Researcher: The target is the ribosome hibernation promoting factor from Planctomycetota: MQVTVSARHMEVSQKLREYAEEKAQKFPHFYDRVLSAEIVFDVEGIRHRCDIIVRGDHHTTFVAKEEHENPYAAFDAAEKDLERQLNRHKERHRNRKHPGMDGSPGGA

The starting minibinder is: SNLPEDEQRAMLEQVLRSIVNRFRSGKIGARKAIRDLRAAHRYLNRLRLEPEWVRDFAGRIRAQIRRARAQ

Predicted starting complex, target first:
């Protein structure tokens, strides 16, 4: 799985980068069809933002966006949100049969 | 906060730098810059860093507020 960490209007410290990368390596354990994770930090005033975009097969995309006064807390909240989304998607796939099934497009 | 003190100080340095750079570049006006600087001061006081460092950093925040008010 490919992981990228970047930032806008701030620099990502070595400790923060390592923390985010280590946690992101766990995403495939929740849903093994993930292909990439993009982690973007930002700060405006005292508000730190962390956006995480996880892409899987079949054009699936999972997005979490969180804010906090602490960039580690923003990342932790976004990571926890993604874990919940990935588990929910995995649960729905576990309960479905795929042979010949016609899936209707969901609303966007 | 669970962050080590050096990470907390580095975070505050980035916050101050970001506010000042956005103000200087015109991305935010004086009113917003002052609001953000005041929020940074409140956050500083919650972090329980060494008092001398806090006092010095608060002085830097107040100086930036004065600069923003002068415009």
């Amino acid at each position: 799985m490919q992981v990228t960490v970047s930032a806008r209007h701030m620099e990502v410290s070595q400790k923060l980068r390592e923390y985010a990368e280590e946690k992101a390596q766990k995403f495939p354990h929740f849903y093994d069809r993930v292909l990439s994770a993009e982690i973007v930090f930002d700060v405006e005033g005292i508000r730190h933002r962390c956006d995480i975009i996880v892409r899987g097969d079949h054009h699936t995309t999972f997005v979490a966006k969180e804010e906090h006064e602490n960039p580690y807390a923003a990342f932790d909240a976004a990571e926890k949100d993604l874990e919940r989304q990935l588990n929910r998607h995995k649960e729905r796939h576990r309960n479905r049969k795929h042979p010949g099934m016609d899936g209707s497009p969901g609303g966007a | 906060s669970n962050l080590p003190e050096d990470e907390q100080r580095a975070m505050l340095e980035q916050v101050l730098r970001s506010i000042v750079n956005r103000f200087r570049s015109g991305k935010i006006g004086a009113r917003k810059a002052i609001r953000d600087l005041r929020a940074a001061h409140r956050y500083l006081n919650r972090l329980r860093l060494e008092p001398e460092w806090v006092r010095d950093f608060a002085g830097r925040i107040r100086a930036q507020i004065r600069r923003a008010r002068a415009q």

Modeller: All structures and binding effects here are model predictions, so experiments might show something different.

Researcher: Binder L3, in a loop, rests against target N70 and Y72. Does L3M weaken or strengthen the grip?

Modeller: It strengthens the predicted grip and is carried forward. M3 keeps both neighbours and adds target P71, perhaps because its flexible chain follows the surface better. Elsewhere, binder D6 gains a salt bridge to target K15, while binder R22 loses target H9.

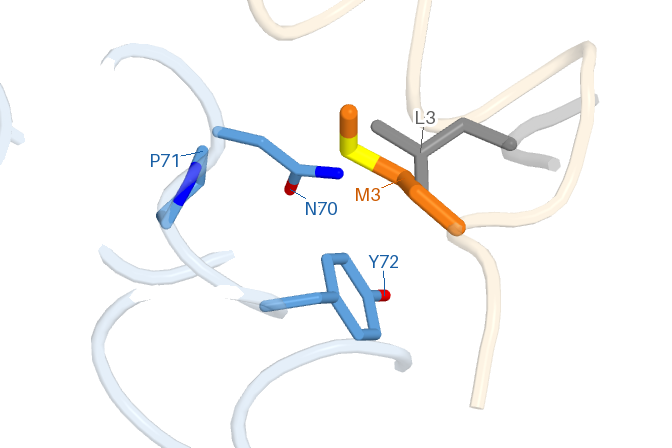
L3M beside target N70, P71 and Y72, with the old side chain gray, the new one orange and target residues blue. Each close-up shows one of several predicted models, with close polar atoms joined by dashes; the text counts only contacts that most of the models share.

Researcher: Alongside M3 at that patch, the binder's first helix places E7 against target S13, K15 and Y72, and Q14 against target M10 and E11. How does M3N/E7V/Q14H bind compared with the best design so far?

Modeller: It is predicted to bind far more weakly, with no reliable placement on the target. Losing the nonpolar methionine or the glutamate's hydrogen bond to target S13 could matter, but the three effects cannot be separated.

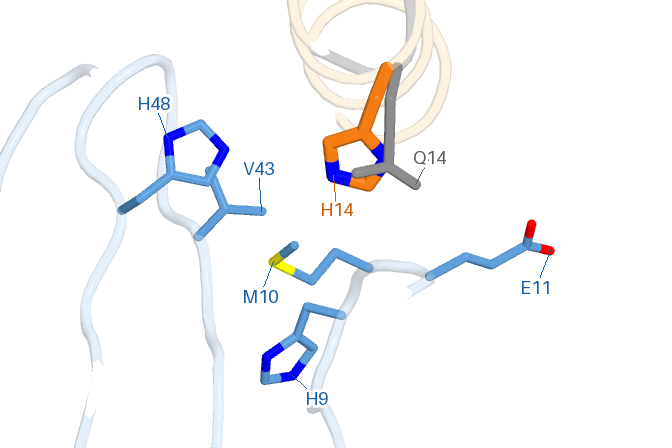
Q14H, overlaid on the earlier design's pose, with target H9, M10, E11, V43 and H48.

Researcher: Binder S18, in the first helix, grazes target H9. Could S18A cost some grip?

Modeller: No, the predicted grip stays about as before, and the substitution is not adopted. Alanine only brushes target H9 and V43, suggesting that the serine hydroxyl contributes little.

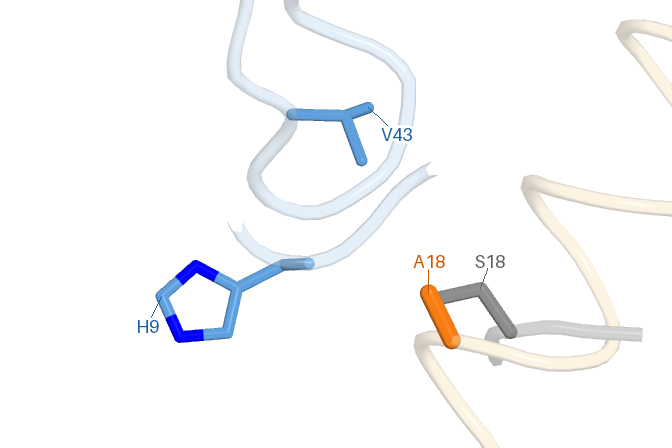
S18A beside target H9 and V43.

Researcher: Binder A40, in the second helix, has no lasting contact with the target. Does A40D weaken or strengthen binding?

Modeller: It greatly weakens predicted binding, leaving no dependable bound arrangement. The contacts do not explain this, though a charge near the nonpolar target I46, or a disturbed binder helix, might.

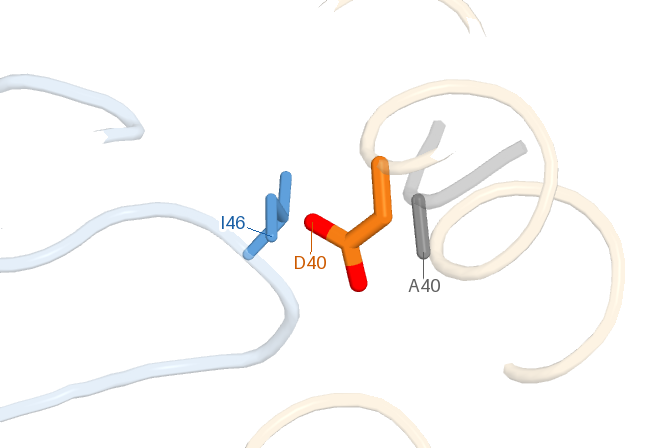
A40D, overlaid on the earlier design's pose, with target I46.

Researcher: Binder R22, in the first helix, forms a salt bridge with target E44. How does R22Y compare with the best design so far?

Modeller: It is expected to bind about equally well, and arginine stays. Tyrosine gives up the bridge and only skims target H9, so that charge pair appears dispensable.

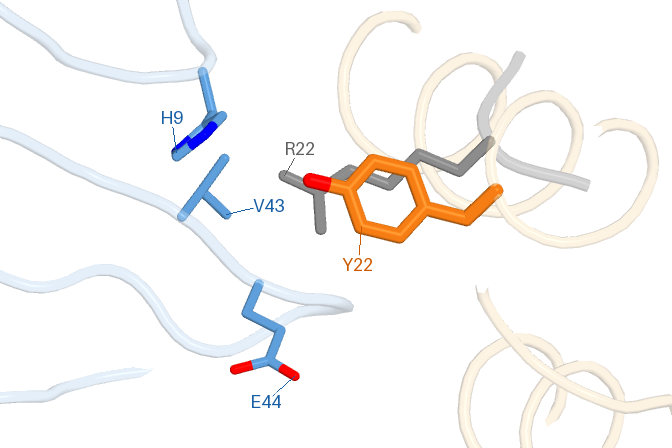
R22Y beside target H9, V43 and E44.

Researcher: Binder V15, in the first helix, sits against target I46. Could V15Y cost some grip?

Modeller: Yes, the computed grip loosens sharply, and the binder has no clear docking position. A large aromatic ring probably cannot fit where the compact valine sits.

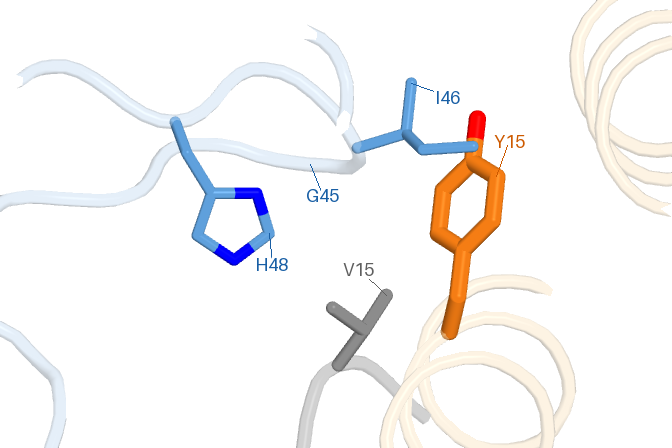
V15Y beside target G45, I46 and H48.

Researcher: Binder M3 covers target N70, P71 and Y72, while binder A40 lacks a steady partner. Does M3E/A40N weaken or strengthen the grip?

Modeller: It weakens the predicted grip severely, and no trustworthy complex emerges. Both substitutions replace nonpolar side chains with polar ones, which are costly to shield from water. Either could be responsible.

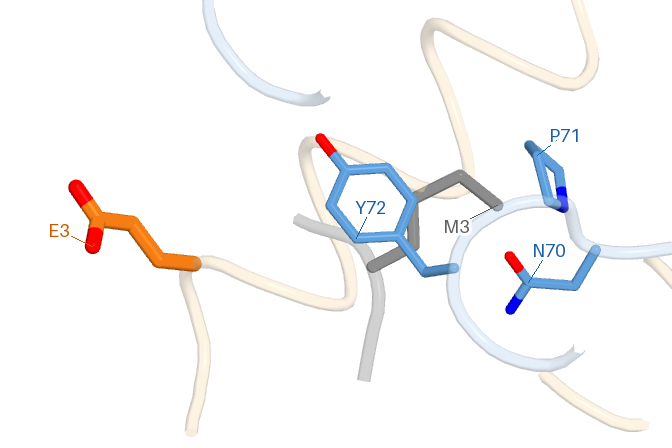
M3E, overlaid on the earlier design's pose, with target N70, P71 and Y72.

Researcher: V15M replaces the binder's valine against target I46. How does it bind compared with the best design so far?

Modeller: Far more weakly in the prediction, with its position on the target unresolved. Methionine is nonpolar, so hydrophobicity alone seems insufficient. Together with the tyrosine result, this suggests a tight space suited to a short, branched side chain.

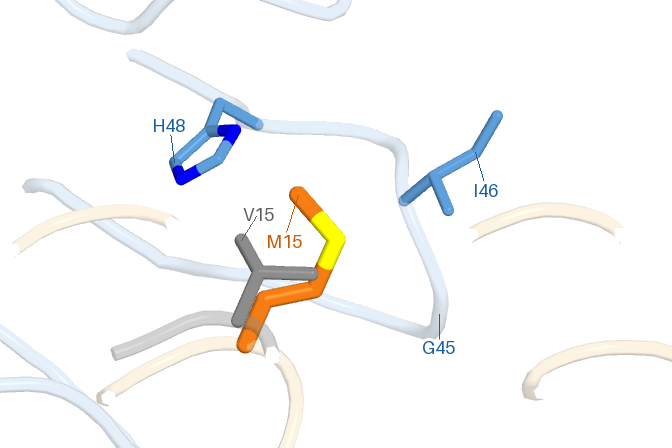
V15M beside target G45, I46 and H48.

Researcher: Could M3P, where the binder's loop meets target N70, P71 and Y72, cost some grip?

Modeller: No, the modelled grip tightens greatly, making this the best design so far. Proline keeps target N70 and Y72 but loses P71, and binder D6 loses its salt bridge. The contacts do not explain the gain, though proline's ring may help by restricting the loop's motion.

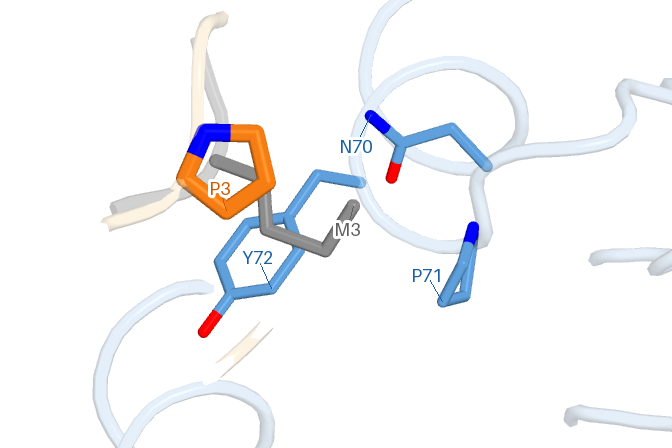
M3P beside target N70, P71 and Y72.

Researcher: Binder P3 touches target N70 and Y72. In the second helix, binder D36 meets target G45, and binder A39 grazes target I46. Does P3M/D36N/A39L weaken or strengthen binding?

Modeller: It weakens predicted binding greatly. All three positions keep their partners, and leucine rests more fully on target I46, so the contacts offer no clear cause. Losing proline, removing a charge or adding bulk could each contribute.

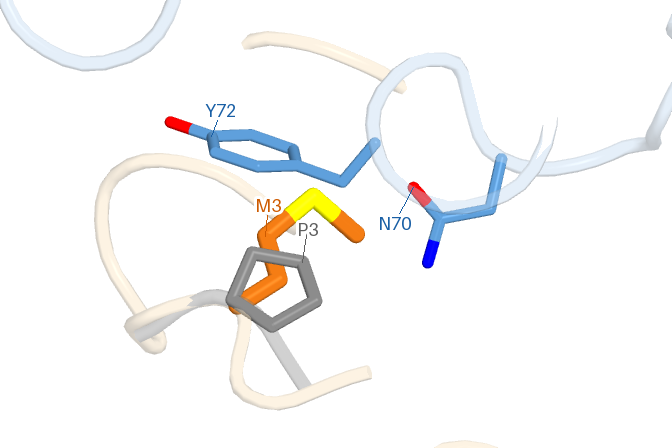
P3M beside target N70 and Y72.

Researcher: Binder Q14 touches target M10 and hydrogen-bonds to the backbone of target E11. Binder S18 brushes target H9, and binder Y43, in the second helix, lies against target I46 and E69. How does Q14N/S18A/Y43L compare with the best design so far?

Modeller: It is predicted to bind more tightly, and all three substitutions are kept. N14 preserves the glutamine's contacts, A18 skims target H9 and V43, and L43 retains only target I46. Binder D6 also regains its bridge to target K15. S18A alone is about neutral in the earlier design, so the shorter amide or the leucine may matter more, but neither is isolated.

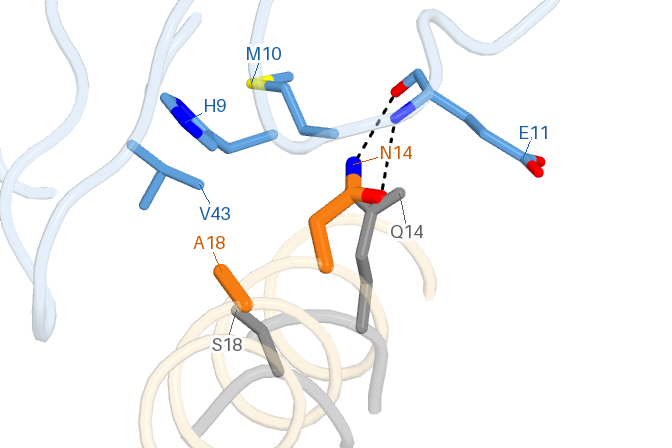
Q14N/S18A beside target H9, M10, E11 and V43.

Researcher: Binder D6, in the first helix, and R46, in the second, form salt bridges with target K15 and E69 respectively. Could D6E/R46V cost some grip?

Modeller: Yes, the predicted grip loosens. Neither new residue holds a lasting contact: valine has no charge, and the longer glutamate may misplace its own. Either lost bridge could account for the decline.

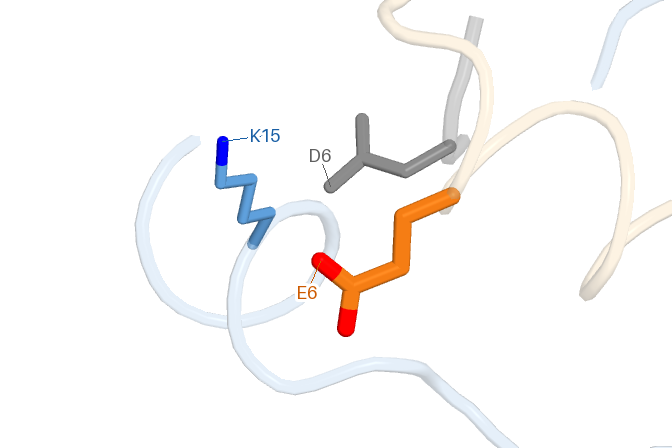
D6E beside target K15.

Researcher: Binder P3 rests on target N70 and Y72, while binder R67, in the third helix, has no steady target partner. Does P3M/R67E weaken or strengthen the grip?

Modeller: It strengthens the computed grip, and both substitutions are carried forward. M3 has the same partners as proline, and E67 still has none, so the contacts leave this unexplained. Since proline beats methionine in the earlier comparison, R67E may help through overall charge or helix stability, but it is never tested alone.

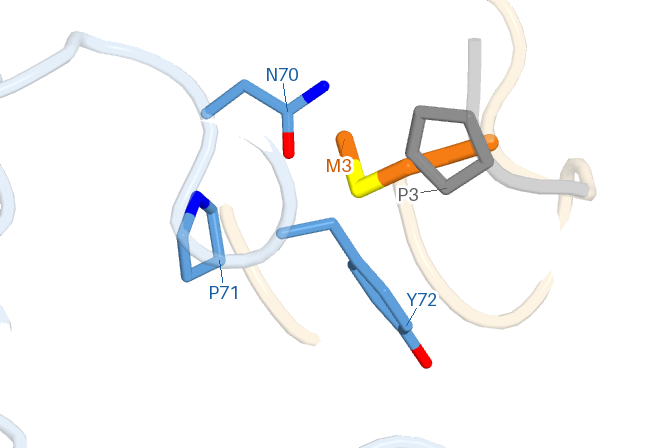
P3M beside target N70, P71 and Y72.

Researcher: Binder E7 now hydrogen-bonds to target S13 and Y72 and lies against target K15 and Y72. How does E7K bind compared with the best design so far?

Modeller: It is expected to bind far more weakly, with no credible bound position. Lysine cannot accept hydrogen bonds as glutamate does, and its positive charge probably repels target K15.

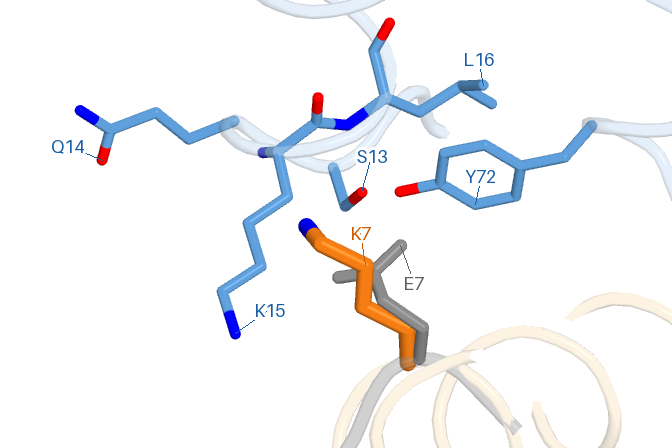
E7K, overlaid on the earlier design's pose, with target S13, Q14, K15, L16 and Y72.

Researcher: Could E7Y, at that same site beside target S13, K15 and Y72, cost some grip?

Modeller: Yes, the predicted grip loosens greatly. Tyrosine still touches target K15 and Y72, but the hydrogen bonds disappear, as does binder D6's salt bridge. Simple contact seems a poor replacement for the carboxylate.

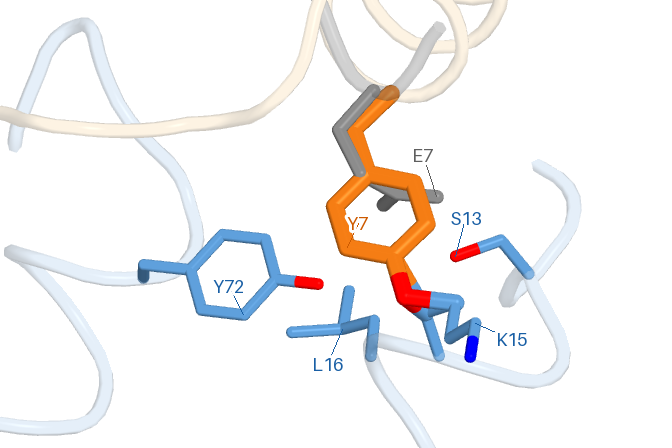
E7Y beside target S13, K15, L16 and Y72.

Researcher: Binder V15 meets target I46, while binder R22 now touches target E44 and hydrogen-bonds to target H9 and the V43 backbone. Does V15E/R22D weaken or strengthen binding?

Modeller: It severely weakens predicted binding, and the binder cannot be placed reliably. E15 would put a charge against a nonpolar side chain, and D22 could repel target D42 and E44. Their shares are unknown.

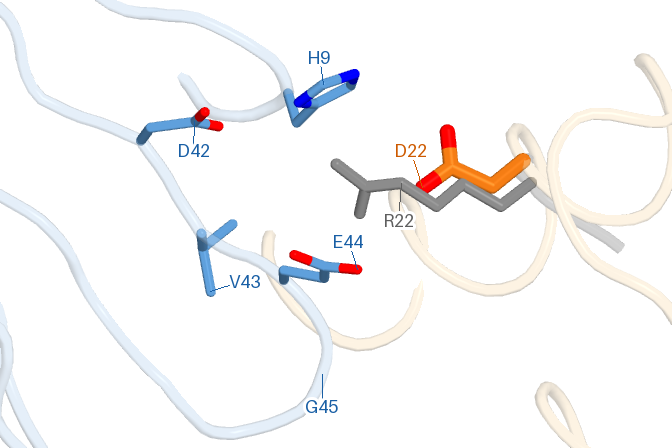
R22D beside target H9, D42, V43, E44 and G45.

Researcher: E7F replaces the binder glutamate that hydrogen-bonds to target S13 and Y72. How does it compare with the best design so far?

Modeller: Its modelled binding is far weaker. Phenylalanine touches only target Y72 and makes no hydrogen bonds. As with lysine and tyrosine, the likely problem is the missing acidic group.

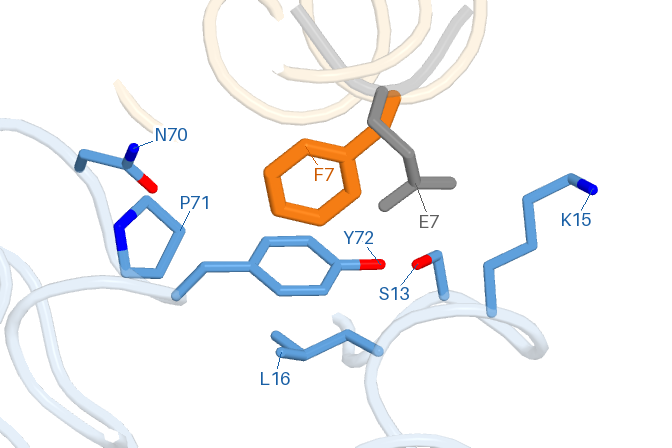
E7F beside target S13, K15, L16, N70, P71 and Y72.

Researcher: Binder R22 reaches target H9, V43 and E44, and binder A40 now grazes target I46. Could R22H/A40I cost some grip?

Modeller: Yes, the predicted grip loosens sharply. H22 keeps only target H9, without a hydrogen bond, and I40 still just brushes target I46. The tolerance of R22Y and the poor showing of every design that replaces A40 point toward A40I, though the lost arginine bonds may also count.

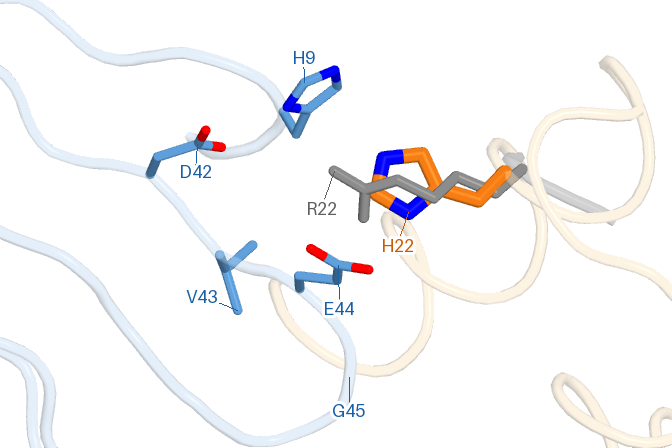
R22H beside target H9, D42, V43, E44 and G45.

Researcher: Which design ranks best overall?

Modeller: The one carrying L3M/Q14N/S18A/Y43L/R67E, which has a confidently modelled interface and is predicted to bind far better than the start: SNMPEDEQRAMLENVLRAIVNRFRSGKIGARKAIRDLRAAHRLLNRLRLEPEWVRDFAGRIRAQIREARAQ

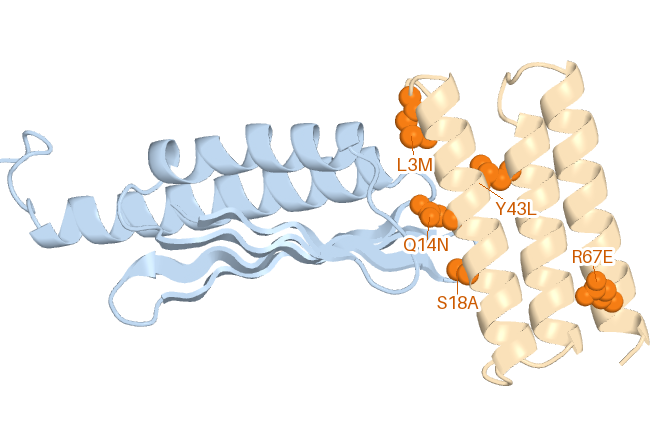
The whole final complex, with the target pale blue, the binder pale orange and side chains that differ from the start as orange spheres.

Researcher: What does this target want from a binder?

Modeller: The predictions most clearly favor glutamate at binder position 7, hydrogen-bonding to target S13 and Y72 beside K15, and a compact valine at position 15 against target I46. Binder A39 and L43 share that isoleucine, while binder I19 and D36 cover target G45, and binder M11 meets target H48 and P71, though none of these is varied alone.

They also favor methionine or proline at binder position 3 against target N70 and Y72, an amide at 14 for the target E11 backbone, and binder D6 and R46 opposite target K15 and E69. Binder position 18 accepts serine or alanine, and 22 tolerates tyrosine in the design where it is tried. The predictions argue against positive or aromatic side chains at 7, longer or bulkier ones at 15, and aspartate, or probably anything larger than alanine, at 40.